User: The target is ORF_18 from Adoxophyes orana granulovirus.

Target sequence: MSCVFAKIFDNTPVSFVFADMELWVGAEETLKILRLPSQALNYIPISEKTSLKQLEQCGENNKLFITTLGVGYLVNLFEQVPERVLTFANLFLTDVVMEIKTDRLLCNIIQTENNVLNLLNTNTIEVV

Starting antibody Fv: VH: EVQLVQSGAEVKKPGASVKVSCEASGYTSLDYFVNWVRQATGQGPEWMGWMDLKSGYTGYAQKFQGRVTLTGDTSISTAYMELSSLRSEDTAVYYCARYINVDRGDDGDGYFLWGRGTLVTVSS VL: DIVMTQSPSILSASVGDRVTITCRASQTIYSYLAWYQQKPAEAPKLLIYKASTLHSGVPSRFSGSGSGTEFTLTISSLQPDDFGIYYCQQDLRLRLNFGQGTKVEIK

The two are predicted to dock like this:
């Protein structure tokens, strides 16, 4: 069962959940990093926001999470986007997404390899 | 009933500073998002900046960057706007506006509740 | 910066007239628009929020419509108490950008 994991951005721990083929990012940490008021979340569509409880990954807490698309809505609130905001959204989050996708691909390759090895062993095939 | 009570009118000389207060009366369930707007006679309203009373974060209009300071005290539900290096063109009524969320939870339906305004007159 | 442009700047009308004020945003603000009425020496009074939702206590002769970049405020039958200045205002970028105002005056 997938649980909350964290990555550090500029000394701030950022919580993540990967669920339903989507990367969910802690809303409070995102607001802190972007230096936005809680009102900013009102501009994110409801489909891009949820609680940890609703994600059914861990615990019973109501910590709010947003998708990476949801972060995009927050970036769009800036008239002139600060470099810190671009670094978070375009580099940091992209790196996290790429790490997860790479890890999942690697896991699928390893699983397929193990399945082939199990078939070879079960069928008593002699390797020459 | 919630009302925003602003401090009284002020007369200042050029170069001085003014600090206007805005206190929420009635209860403390208002959103932490506060905006400040001014309006000179015969002109439309002009946005000065926002502050999130919970985080202390602010956003300032470029015109006022460096002269305006927004602060607050959540224990007394009060926001403050300080404008420094006053000029005669700063003569205006200064309003605070606090957001009210009508549909708590899912949607961002809401509107701003306005204070009655504080007249600041800058004259030599 | 989002520029809000109202038309007309001045509107002369008689009691009982249907009055329409338009507000145009320089870029889409979806439905994040409010309408205010302001009388001399008073704070702006909220009429409409979220483009079309009538604020509590506001007479039903007021209505709002539109989305995106073009919005209208309509007063179906103008009353003596409706004379004053009307402003549109948006808050999409966490700031309150106002139109320049429309003065509705008695003909």

Reply: Every structure and effect discussed here is predicted, and none is measured.

User: With the binder's heavy (HC) and light (LC) chains each numbered sequentially, what does the first trial, HC D31S/Y57D with LC L94I, do?

Reply: Predicted affinity decreases sharply. Originally, HC D31 touches target Q39, HC Y57 lies against target K32 and R35, and LC L94 nestles among target P37, A40, Y43 and L77. The variant has no reliable pose, so its contacts are unknown. The starting sequence remains the working design.

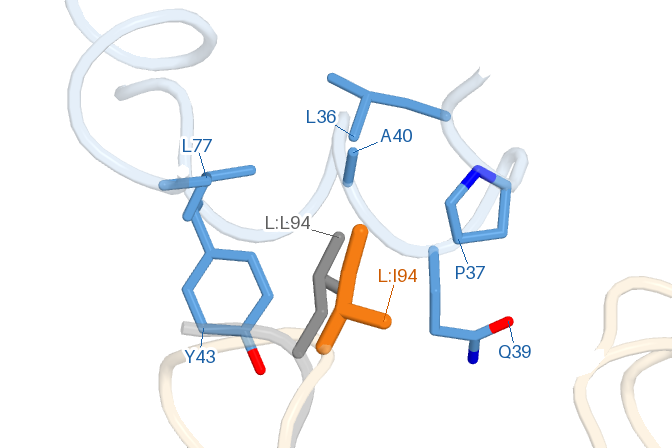
LC L94I near target P37, A40, Y43 and L77, with the old side chain gray, the new one orange and target residues blue. These views use one predicted model apiece and draw its polar contacts as dashes; the text goes by what most predictions agree on, which may be fewer bonds.

User: What about HC Y57R/D106S with LC Y32T?

Reply: It is predicted to bind far worse. LC Y32 normally hydrogen-bonds to the backbone of target N42, while HC D106 has no stable contact. The variant cannot be placed with confidence, but arginine at HC 57 might be repelled by target K32 and R35.

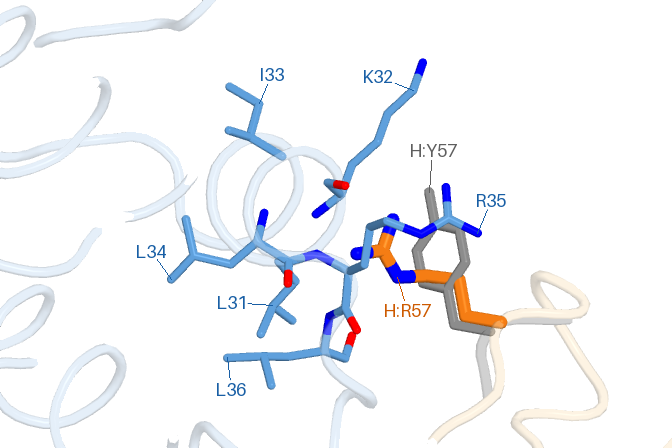
HC Y57R near target K32 and R35.

User: And HC Y57Q/G108H with LC R93I?

Reply: The calculation strongly disfavors it. HC G108 only grazes target N42, but LC R93 contacts target L77 and hydrogen-bonds to the backbone of target N76 and F78. An isoleucine side chain cannot donate those bonds, which may contribute, though the new pose is uncertain.

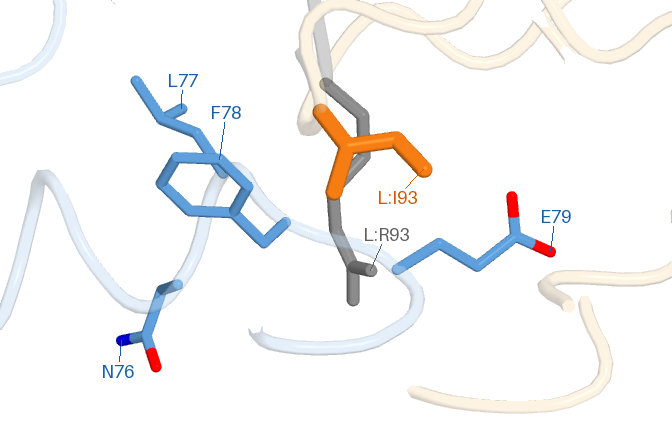
LC R93I beside target N76, L77 and F78.

User: How does HC D52E with LC Y32D/R93E fare?

Reply: It is predicted to be highly deleterious. The changes lengthen HC D52, which rests on target P37, and replace two LC hydrogen-bond donors with acids. No dependable pose emerges, but repulsion between LC E93 and target E79 is plausible.

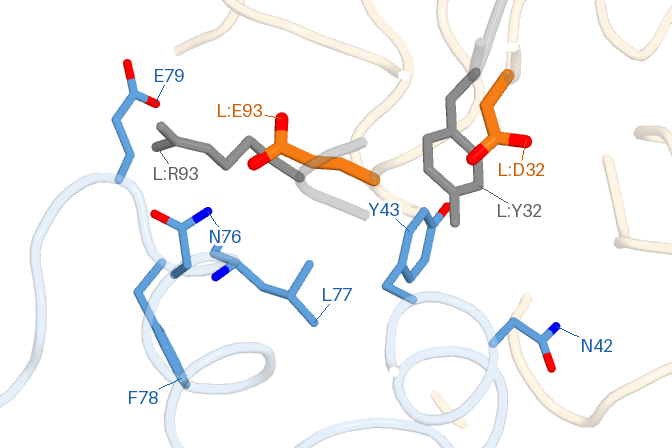
LC Y32D/R93E near target N42, N76 and E79.

User: What happens with LC L94W alone?

Reply: Predicted affinity decreases greatly. This CDR-L3 leucine occupies the largely hydrophobic patch between target P37 and L77. Tryptophan is probably too bulky for it, although there is no trustworthy pose to confirm a clash.

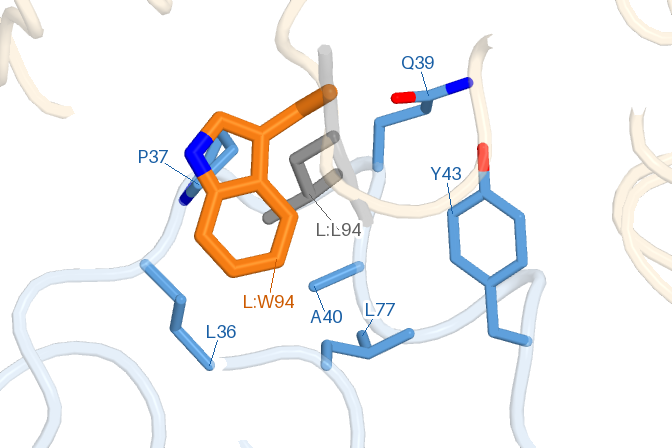
LC L94W among target P37, A40, Y43 and L77.

User: What about HC D52S with LC R93H/R95F?

Reply: It is predicted to bind much worse. The changes alter the HC contact with target P37, the LC bonds to the target backbone and the salt bridge from LC R95 to target E79. With the new arrangement unresolved, their effects cannot be separated.

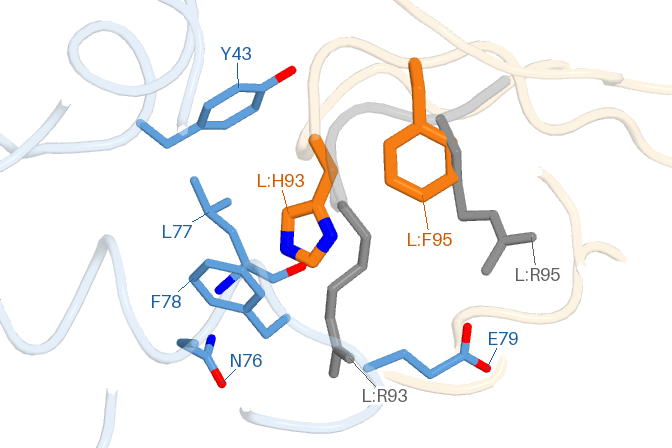
LC R93H/R95F near target N76, L77 and E79.

User: And HC D31N with LC D91H/R95Q?

Reply: This trial is disfavored by the calculation. Beforehand, HC D31 meets target Q39, the LC D91 backbone hydrogen-bonds to target Y43, and LC R95 pairs with target E79. The variant's contacts are too uncertain to explain the decline, and the working design is still the original.

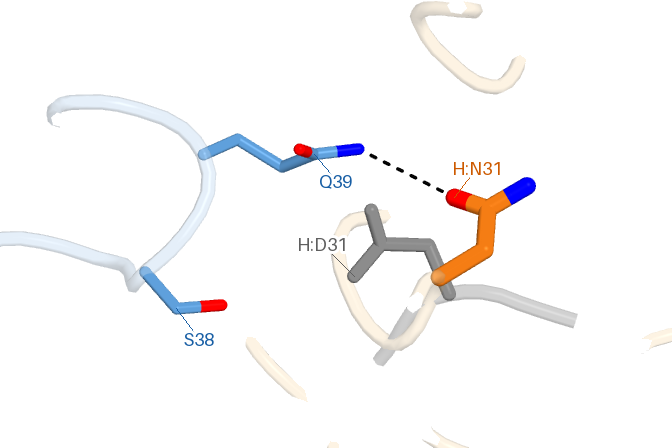
HC D31N beside target S38 and Q39.

User: What does LC L92G do?

Reply: Predicted affinity increases greatly, and the change enters the working design. Leucine leans on target Y43, whereas glycine only brushes target Y43 and L77, so contacts do not explain the gain. Glycine may relieve crowding or let CDR-L3 adopt a more comfortable backbone shape.

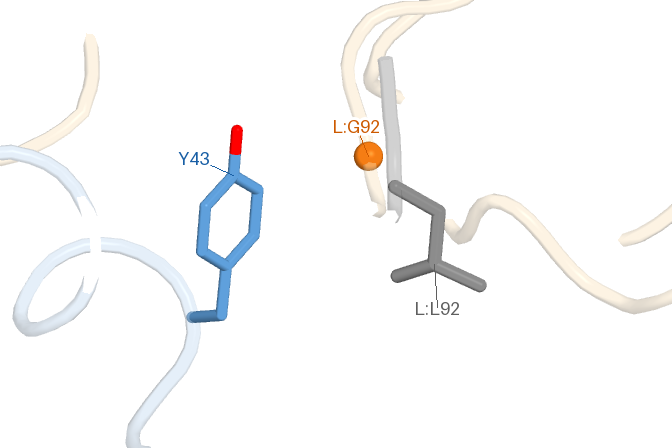
LC L92G beside target Y43.

User: On that background, what about LC Y32S?

Reply: It is predicted to be strongly deleterious and is dropped. This CDR-L1 tyrosine hydrogen-bonds to the backbone of target N42 and sits against target Y43. Serine is probably too short for either role, though its placement is unreliable.

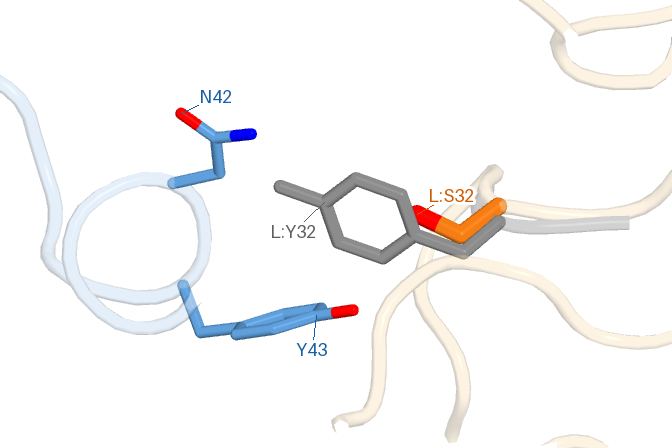
LC Y32S near target N42 and Y43.

User: How does HC F33W/Y99F/G110F fare?

Reply: It is predicted to bind better, and all three changes are kept. In CDR-H1, HC W33 retains the contacts with target P37 and Q39 and adds target Y43. In CDR-H3, HC F99 keeps target Q39 and adds target N42, while HC F110 reaches target Y43 where glycine had no lasting contact.

Elsewhere, HC D52 gains a hydrogen bond to target S38 and LC I2 engages target E79, while LC Y32 loses its bond to target N42 and LC L94 leaves target Q39 and A40. Fuller aromatic packing around target Y43 may drive the gain, but no single change can be credited.

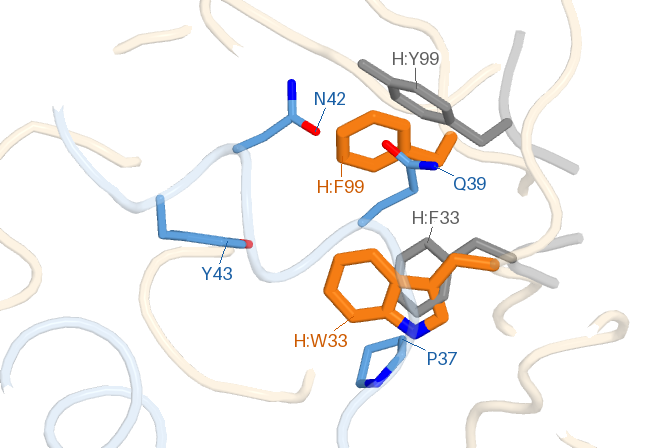
HC F33W/Y99F near target P37, Q39, N42 and Y43.

User: What about HC D31F with LC R93K/R95S?

Reply: The calculation favors it, making it the working design. LC K93 preserves arginine's bond to the backbone of target N76 and its contact with target L77, but not with target E79. LC S95 gives up the salt bridge, and HC F31 loses a faint contact with target Q39. Those losses do not explain the improvement, which may come from hydrogen bonds gained elsewhere: HC D107 to the backbone of target I46, and the LC D1 backbone to target E79.

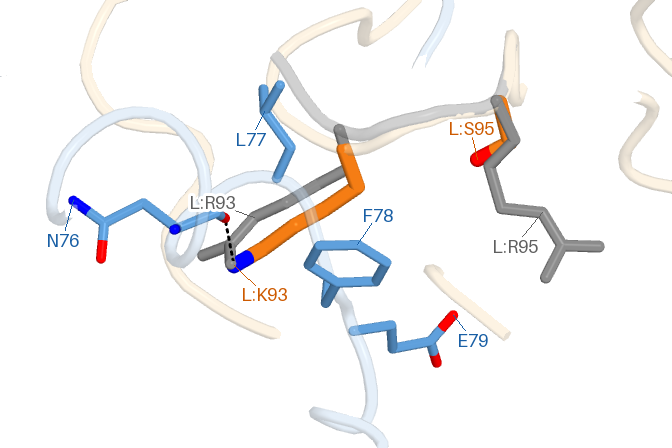
LC R93K/R95S near target N76, L77 and E79.

User: And HC Y32L/W50N/F110L?

Reply: Predicted affinity decreases steeply, so these changes are discarded. HC 32 remains marginal near target Q39, but HC N50 loses tryptophan's contact with target P37, and HC L110 loses phenylalanine's with target Y43. The pose shifts, costing HC W33 its contact with target Y43 and breaking the HC L30 and W33 backbone bonds to target Q39. New contacts, including HC Y57 with target P37, apparently cannot compensate.

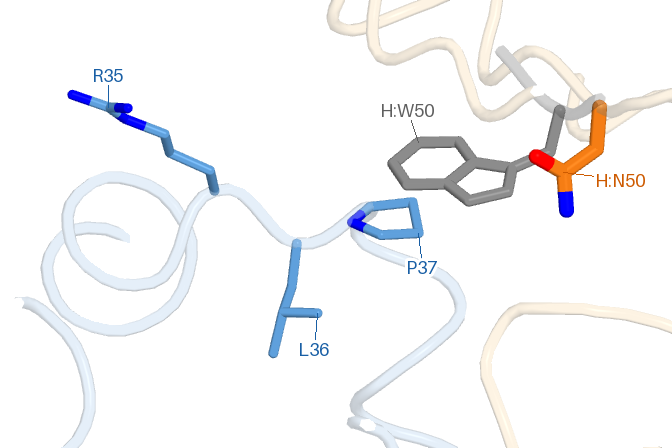
HC W50N near target R35, L36 and P37.

User: What does HC Y57D/F110S with LC L94S do?

Reply: It is predicted to bind far worse and is not kept. The antibody sits differently: HC D57 loses target K32 and R35, and HC S110 meets target R35 instead of Y43. LC 94 trades target L36, P37 and L77 for a hydrogen bond from its backbone to target Q39. Small polar side chains probably cannot supply the packing that holds the earlier pose.

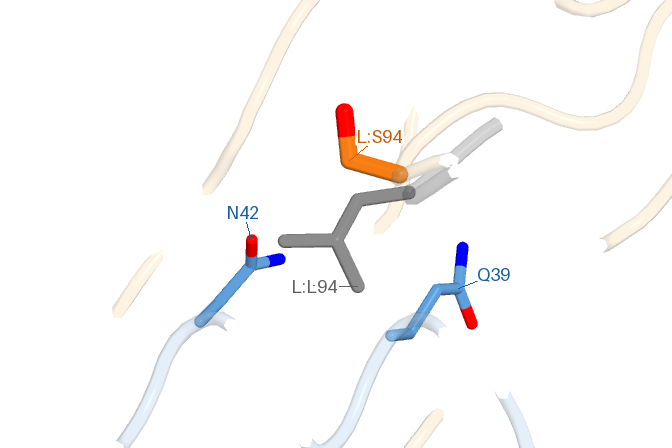
LC L94S with target Q39 and N42.

User: How about HC L30P?

Reply: It is predicted to be roughly neutral, so leucine stays. Both residues hydrogen-bond to target Q39 through their backbone, which may explain the tolerance. LC Y30 gains a hydrogen bond to target N76 without evident benefit.

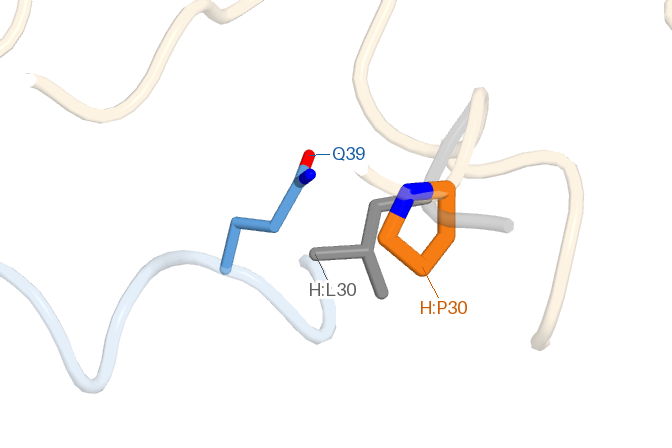
HC L30P beside target Q39.

User: Which design is best overall, and what does this target want?

Reply: The best carries HC D31F/F33W/Y99F/G110F and LC L92G/R93K/R95S, and is predicted to bind far better than the start, with a confidently modelled interface.

Its sequence: VH: EVQLVQSGAEVKKPGASVKVSCEASGYTSLFYWVNWVRQATGQGPEWMGWMDLKSGYTGYAQKFQGRVTLTGDTSISTAYMELSSLRSEDTAVYYCARFINVDRGDDGDFYFLWGRGTLVTVSS VL: DIVMTQSPSILSASVGDRVTITCRASQTIYSYLAWYQQKPAEAPKLLIYKASTLHSGVPSRFSGSGSGTEFTLTISSLQPDDFGIYYCQQDGKLSLNFGQGTKVEIK

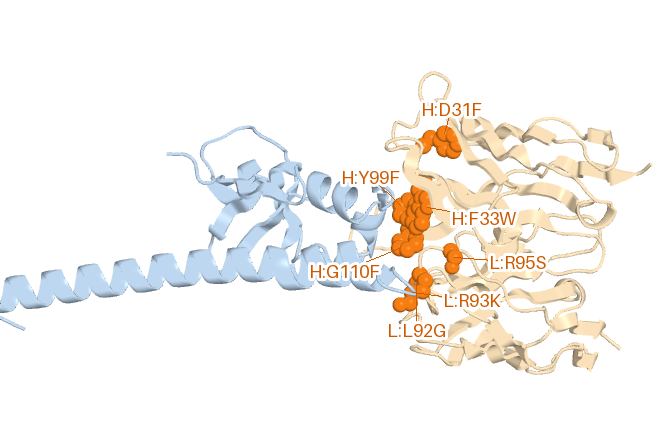
The whole final complex, with the target pale blue, the binder pale orange and side chains that differ from the start as orange spheres.

The predictions favor aromatic packing on target P37, Q39, N42 and Y43, supplied by HC W33, W50, F99 and F110 and LC Y32, with HC Y57 against target K32 and R35. In CDR-L3, they favor glycine at LC 92, leucine at LC 94 against target L36, P37 and L77, and a long, positive donor at LC 93 for the backbone of target N76. Polar support includes HC D52 with target S38 and HC K54 with target E28, while the LC R95 salt bridge appears dispensable.

They argue against tryptophan at LC 94, small residues at LC 32, and removing the rings at HC 50, 57 and 110. Among these preferences, only those at LC 32, 92 and 94 rest on single changes; the rest are inferred from combined changes and modelled contacts.